The target was a STAS domain-containing protein from Streptomyces. Its site was a largely helical surface that mixed hydrophobic and charged side chains, and the binder was a 117-residue nanobody.

Target sequence: MSAAPYGTDLGSSAHVRLKSVDAGRAELALSGEVTGNAALEIEECLSHKSLRGVCEWVLDLSEVEYLDATCAYALMRPLVEGSPPPVVIVRGARRRVRRTLHETGAEKLLHIED

Starting binder: QVQLQESGGGLVQAGGSLRLSCAASGSDFSIAAVGWYRQAPGKQRELVAVIGRTLANYADSVKGRFTISRDNAKNTVYLQMDSLRPEDTAVYYCNALILGTIPAFYWGQGTQVTVSS

Co-folded model of the target and the binder:
């Protein structure tokens, strides 16, 4: 099997990067203007088979300048529909991003760090 | 438990309009966000529009033609579809993030939209 490493094979995504996956913990980062078609990148990345069974996910949003409702919605779908759903910790979300997360109800699913 | 019911689909001529509804029913819930999806024959399901509490966003293919809105008093979300094209032909599904004791996504059964040329 000639599959590339999971952390480097996320479709050359401009907005979503899987930084690391180990036993029990995954680290992901989003960056830039995360809008529109970036939702597809998010759904693909968060549905990646390497994340199955990983119980703790860290989402680094510190480099996200803007997050629209479509992309916020895409962030939440795999998290709610997981079995069991992971515990998801959000780091670095700026005020504008936090507002979008609030507007979509994401704060009920995510542990948002100050 | 919450149920979602879509309505408003049908057959319409190109250039015409339809208004889809997604009504949520049940007890002790609120709607956090709703996405409208569509799936045409032979194509993957795609997200068309989403609305949170106040913010709405659209796929590029429908911007300017479709408008998503919500009426919280009726627990209903609408998709107003104007300037319809044959390419908009699909089964349209609503999917809602519902806040109760445990947040969960619910799907409707789908409603067919057919746009004739």
């Amino acid at each position: 099997m000639s599959a590339a490493p999971y952390g480097t094979d996320l479709g050359s995504s401009a907005h979503v990067r899987l930084k690391s996956v180990d036993a029990g913990r995954a680290e992901l980062a989003l960056s830039g203007e995360v809008t529109g078609n970036a939702a597809l990148e998010i759904e693909e990345c968060l549905s990646h088979k390497s994340l199955r069974g990983v119980c703790e996910w860290v989402l680094d949003l510190s480099e996200v300048e803007y997050l629209d409702a479509t992309c916020a919605y895409a962030l939440m779908r795999p998290l709610v529909e997981g079995s069991p759903p992971p515990v998801v910790i959000v780091r670095g979300a700026r005020r504008r991003v936090r507002r979008t997360l609030h507007e979509t109800g994401a704060e009920k699913l995510l542990h948002i760090e100050d | 438990q919450v149920q979602l019911q879509e309505s408003g689909g049908g057959l319409v001529q190109a250039g015409g309009s339809l208004r889809l509804s997604c009504a949520a029913s049940g007890s002790d819930f609120s709607i956090a966000a709703v996405g409208w999806y569509r799936q045409a024959p032979g194509k993957q399901r795609e997200l068309v529009a989403v609305i949170g509490r106040t913010l709405a966003n659209y796929a590029d293919s429908v911007k300017g033609r479709f408008t998503i809105s919500r009426d919280n008093a009726k627990n209903t979300v609408y998709l107003q579809m104007d300037s319809l094209r044959p390419e908009d032909t699909a089964v349209y599904y609503c999917n809602a993030l519902i806040l109760g004791t445990i947040p969960a996504f619910y799907w409707g059964q789908g409603t067919q939209v057919t746009v004739s040329s």

Numbering is sequential along each chain and follows no antibody scheme. All structures and binding effects here were computed, and only experiments could confirm them. Each mutant was built on, and compared with, the best design so far, called the template.

## Mutant 1: L55A and N57L

The model suggested that L55A with N57L left affinity far lower than before. In CDR2, L55 had rested against target T100 and E103, while N57 had touched target D68 and hydrogen-bonded to the A69 backbone. The mutant could not be placed reliably, perhaps because it gave up both packing and a polar anchor.

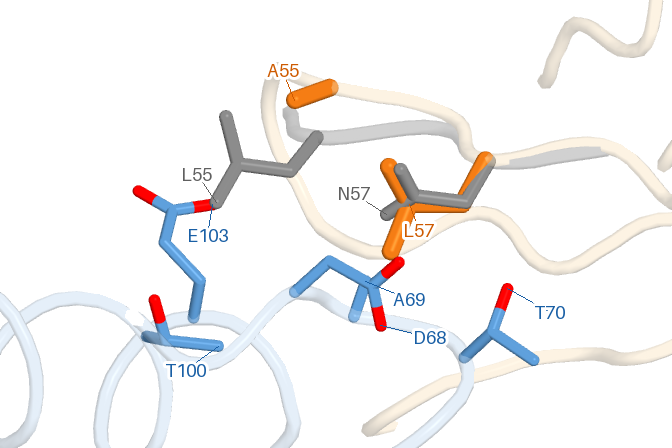
N57L and L55A overlaid on the earlier pose, with old side chains gray, new ones orange, and target D68, A69, T70, T100 and E103 blue. Throughout, dashed lines are the polar contacts of just the one model drawn; the text counts only contacts that most of the models share.

## Mutant 2: G35F and R53K

Computationally, the binder carrying G35F and R53K bound much less favorably than the template. Binder G35 had grazed target Y73, and R53 had hydrogen-bonded to target H102 and E103 and formed a salt bridge with E107. No clear pose emerged, possibly because phenylalanine crowded Y73.

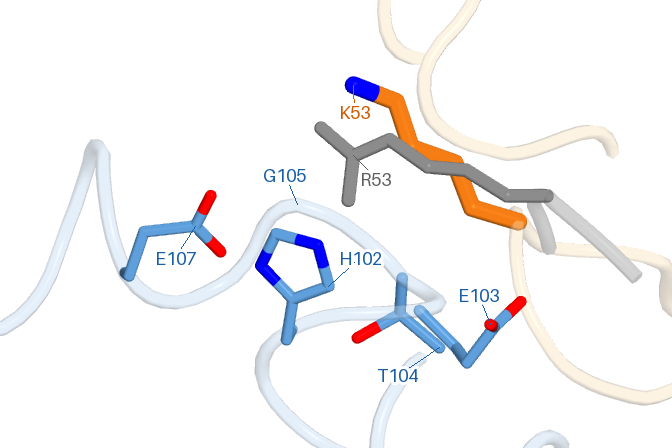
R53K overlaid on the earlier pose, beside target H102, E103 and E107.

## Mutant 3: T54S and N57D

The predicted interaction of the T54S and N57D mutant gained greatly in strength. Binder S54 kept threonine's hydrogen bonds to target E103 but lost its packing. D57 kept asparagine's contacts, despite bringing a negative charge near target D68, and binder L97 left target L109. These contacts did not explain the gain. Both substitutions entered the template.

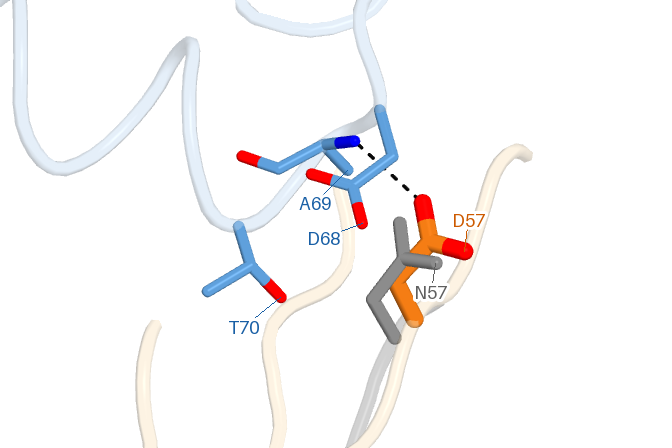
N57D beside target D68, A69 and T70.

## Mutant 4: D57W

When D57W was applied, predicted binding fell sharply, and no dependable pose remained. The binder's aspartate had tucked against target D68 and A69, hydrogen-bonding to the latter's backbone. A bulky indole probably could not reproduce that close polar fit.

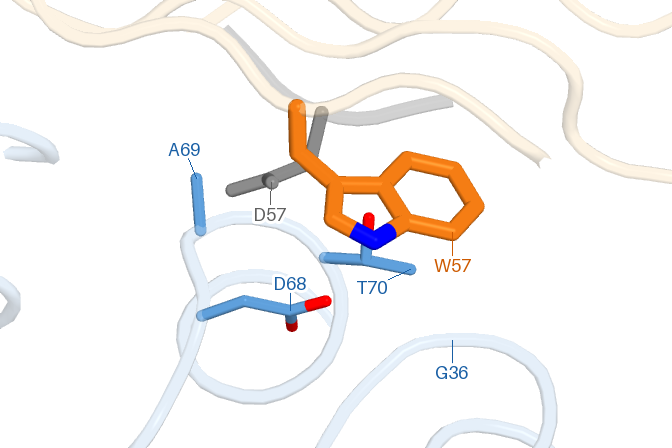
D57W beside target G36, D68, A69 and T70.

## Mutant 5: G52L and L99I

For G52L with L99I, the computed outcome was negative for binding. Binder G52 had only brushed target E103 and T104, whereas L52 pressed on A69, Y73 and T104. Its neighbors R53 and S54 lost backbone hydrogen bonds to target E103, suggesting that leucine displaced the loop. Binder I99 also lost leucine's faint contact with target K108.

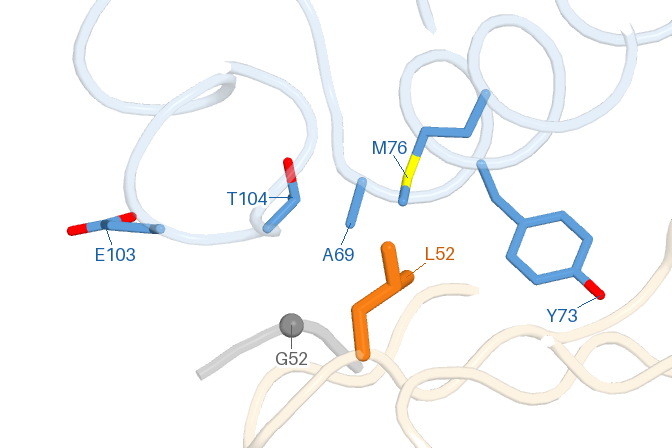
G52L beside target A69, Y73, E103 and T104.

## Mutant 6: V50R and P103V

Relative to the template, V50R with P103V made the modelled interaction much weaker, leaving the pose uncertain. Binder V50 had sat against target A69, T70 and Y73, and P103 against target L109. A long, charged arginine may have fitted poorly in valine's space, though the proline's loss could also have mattered.

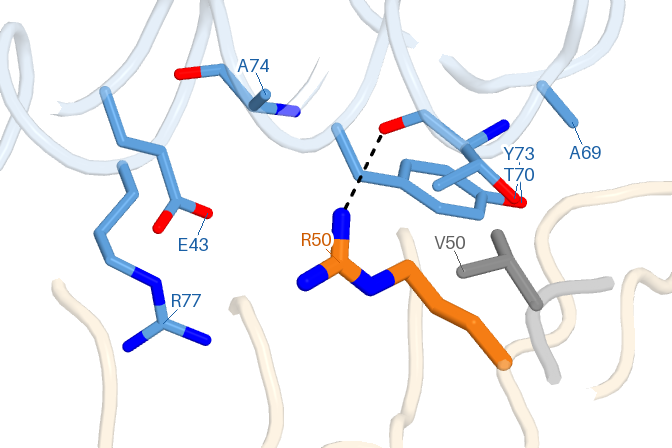
V50R beside target E43, A69, T70 and Y73.

## Mutant 7: S54Y and F105W

The model put affinity far lower with S54Y and F105W, and settled on no convincing complex. Binder S54 had hydrogen-bonded to target E103, while F105 in CDR3 had spanned target Y73, M76, R77, V80 and E81. Either larger side chain might have outgrown its space.

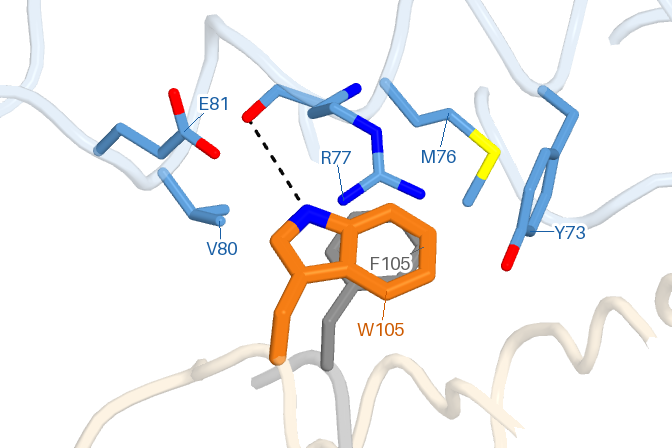
F105W beside target Y73, M76, R77, V80 and E81.

## Mutant 8: V50I and F105R

The binder carrying V50I and F105R was computed to bind far less favorably than the template. Both original residues had packed around target Y73, and their replacements could not be located reliably. Isoleucine added bulk, while arginine exchanged an aromatic face for a charge that target R77 might repel.

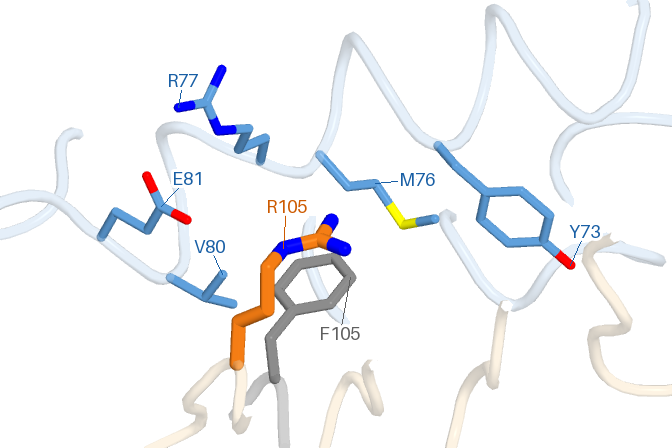
F105R beside target Y73, M76, R77, V80 and E81.

## Mutant 9: A33G and G35D

With A33G and G35D, the predicted interaction lost much of its strength and had no well-defined pose. In CDR1, A33 had touched target Y73 and T104, and the G35 backbone had hydrogen-bonded to Y73. Removing a methyl group or burying a carboxylate could each have been costly.

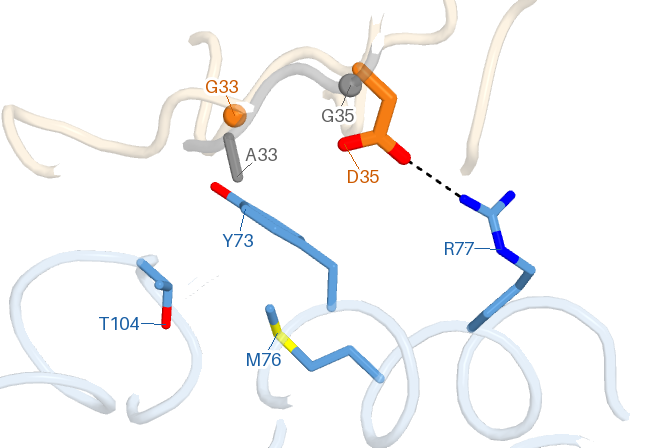
A33G and G35D beside target Y73, M76, R77 and T104.

## Mutant 10: L55F and F105L

When L55F and F105L were introduced, expected binding dropped steeply. Binder L55 had lain against target A69, T100 and E103, and F105 along the target helix from Y73 to E81. No trustworthy pose resulted. Both positions stayed hydrophobic, so shape probably mattered too.

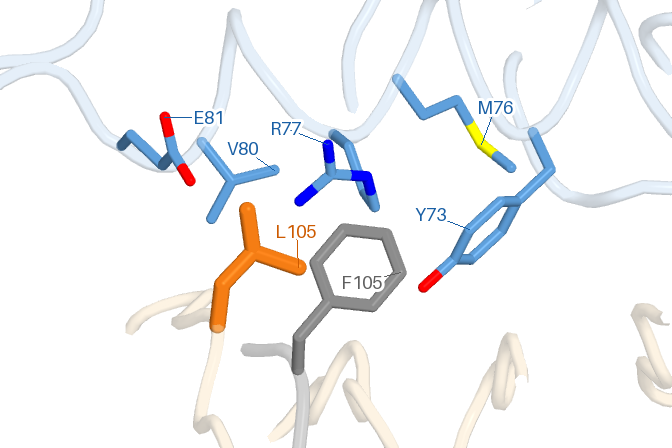
F105L beside target Y73, M76, R77, V80 and E81.

## Mutant 11: R53T and L97Q

The computed effect of R53T with L97Q was strongly negative, and the binder's placement was unresolved. Its R53 had hydrogen-bonded to target H102 and E103, while L97 had leaned on target M76. Polar glutamine may have suited that methionine poorly, and branched threonine may have disturbed the CDR2 backbone.

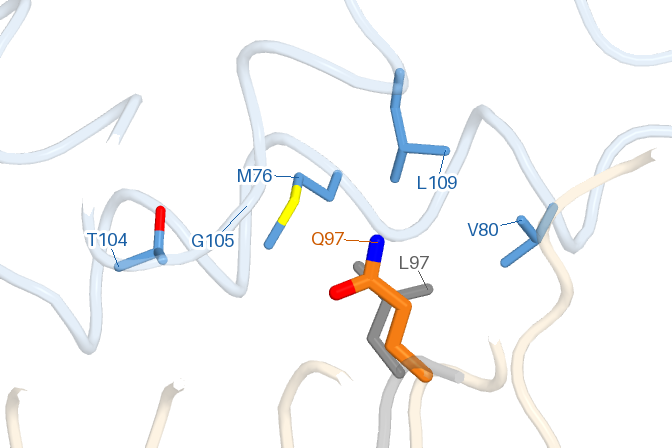
L97Q beside target M76, V80 and L109.

## Mutant 12: G52A and L55M

Relative to the template, G52A with L55M made the predicted interaction stronger. Binder A52 settled against target T104, which glycine had only skimmed. M55 lost a backbone hydrogen bond to target E103 but extended leucine's packing to D68 and T104, and binder Y37 gained a hydrogen bond to target E43. A small methyl and a flexible chain plausibly filled the space better. Both substitutions were carried forward.

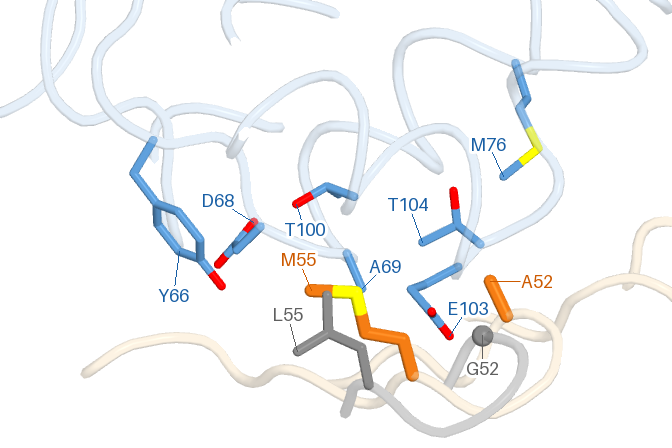
L55M and G52A beside target D68, A69, T100, E103 and T104.

## Mutant 13: I98V and A104S

The model suggested that I98V with A104S left affinity about where it was. Binder I98 had made no lasting contact, and A104 had scarcely reached target V80. Neither replacement engaged the target, and binder F105 lost contact with target E81 at little apparent cost. The template stayed unchanged.

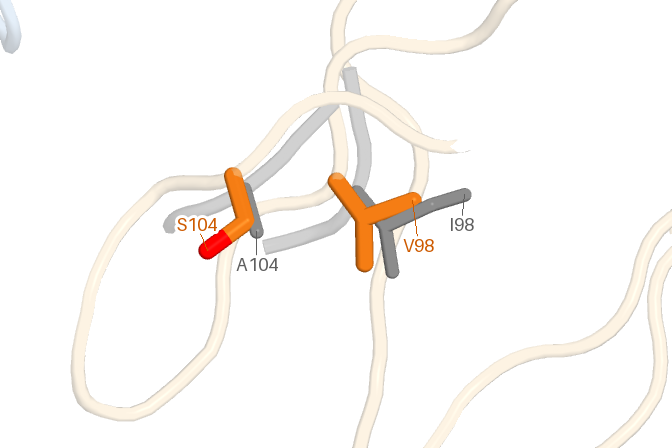
A104S and I98V, with the old binder overlaid on the new pose and no target residue near enough to draw.

## Mutant 14: L97F

Computationally, the L97F binder bound more favorably than the template. Leucine had been touching target V80, whereas phenylalanine lay against target M76, G105 and L109, its backbone hydrogen-bonded to Y73. Binder N95 and P103 gained packing on target R77 and K108 respectively, while binder F105 left target E81. The larger ring likely filled this hydrophobic patch better, and L97F joined the template.

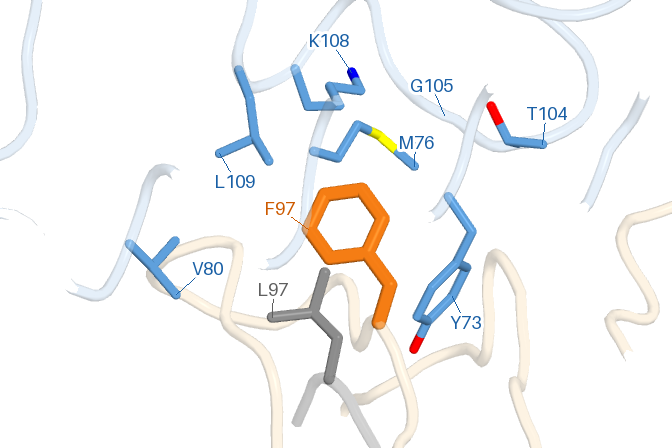
L97F beside target Y73, M76, V80, G105 and L109.

## Mutant 15: G35T and N95S

The modelled interaction of the G35T and N95S mutant weakened greatly, with no secure pose. Binder G35 had lain just within reach of target Y73, while N95 had hydrogen-bonded to that tyrosine and touched target R77. Threonine may have crowded the ring, or serine may have fallen short of it.

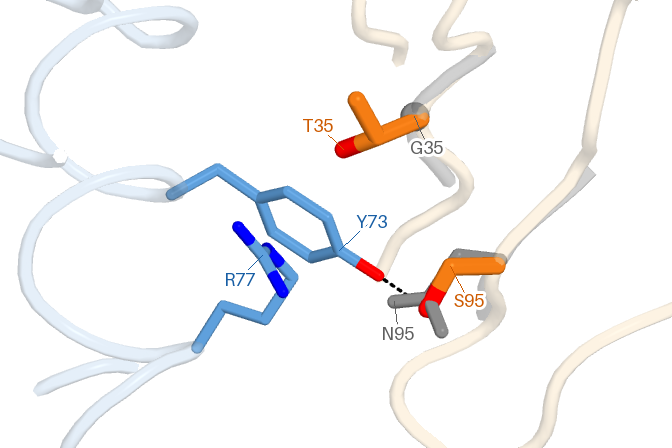
N95S and G35T beside target Y73 and R77.

## Mutant 16: V50I and F97Y

With V50I and F97Y applied, predicted binding went far down and the pose became doubtful. Binder V50 had fitted against target A69, T70 and Y73, and F97 against target M76, G105 and L109. Burying a hydroxyl could have been costly, but V50I had also appeared in mutant 8, so neither substitution could be blamed alone.

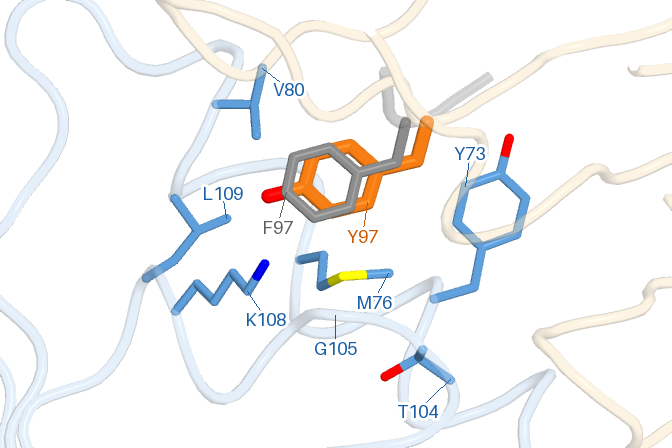
F97Y beside target Y73, M76, G105 and L109.

## Mutant 17: R53Y and Y58N

For R53Y with Y58N, the computed outcome was strongly negative. Binder Y53 kept the backbone hydrogen bond to target E103 and added packing there, while position 58 still only grazed target G36 and T70. Farther away, binder N95, F97 and P103 lost their respective contacts with target R77, Y73 and K108. CDR3 may have shifted, but the local contacts did not explain so large a loss.

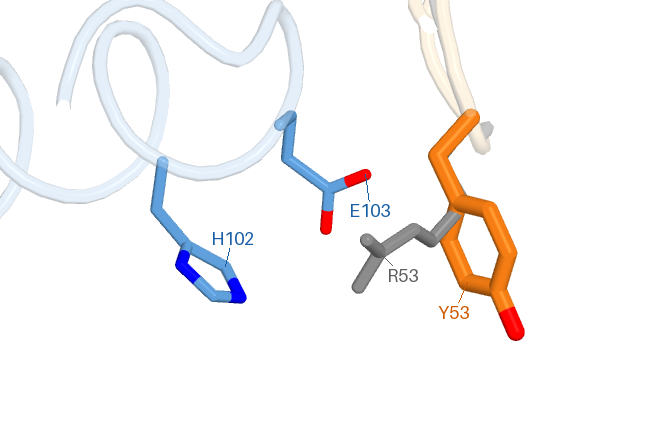
R53Y beside target H102 and E103.

## The resulting design

The best design was mutant 14, which carried G52A, T54S, L55M, N57D and L97F and was predicted to bind far better than the starting nanobody.

Final binder: QVQLQESGGGLVQAGGSLRLSCAASGSDFSIAAVGWYRQAPGKQRELVAVIARSMADYADSVKGRFTISRDNAKNTVYLQMDSLRPEDTAVYYCNAFILGTIPAFYWGQGTQVTVSS

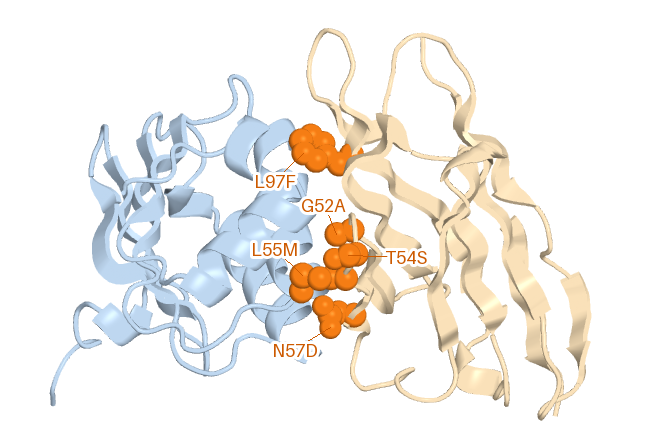
The whole final complex, with the target pale blue, the binder pale orange, and side chains that differ from the start as orange spheres.

The predictions favored a binder that surrounded target Y73 and covered the hydrophobic surface beside it. Binder A33, L47 and V50 packed around that tyrosine, N95 hydrogen-bonded to it, and phenylalanines at 97 and 105 covered target M76 and L109. Binder framework residues added hydrogen bonds, Y37 to target E43 and R77, and D60 to target N37.

In CDR2, the predictions favored alanine at 52, a retained arginine at 53, a small hydroxyl side chain at 54 facing target E103, flexible methionine at 55, and a short polar side chain at 57 for the target A69 backbone. Of the retained substitutions, only L97F was tested alone.

They disfavored tryptophan at binder position 57. Less certainly, because these substitutions came in pairs, they also argued against bulk at 52 and 54, enlarging G35 or V50, polar groups at 97, and replacing R53, N95 or F105.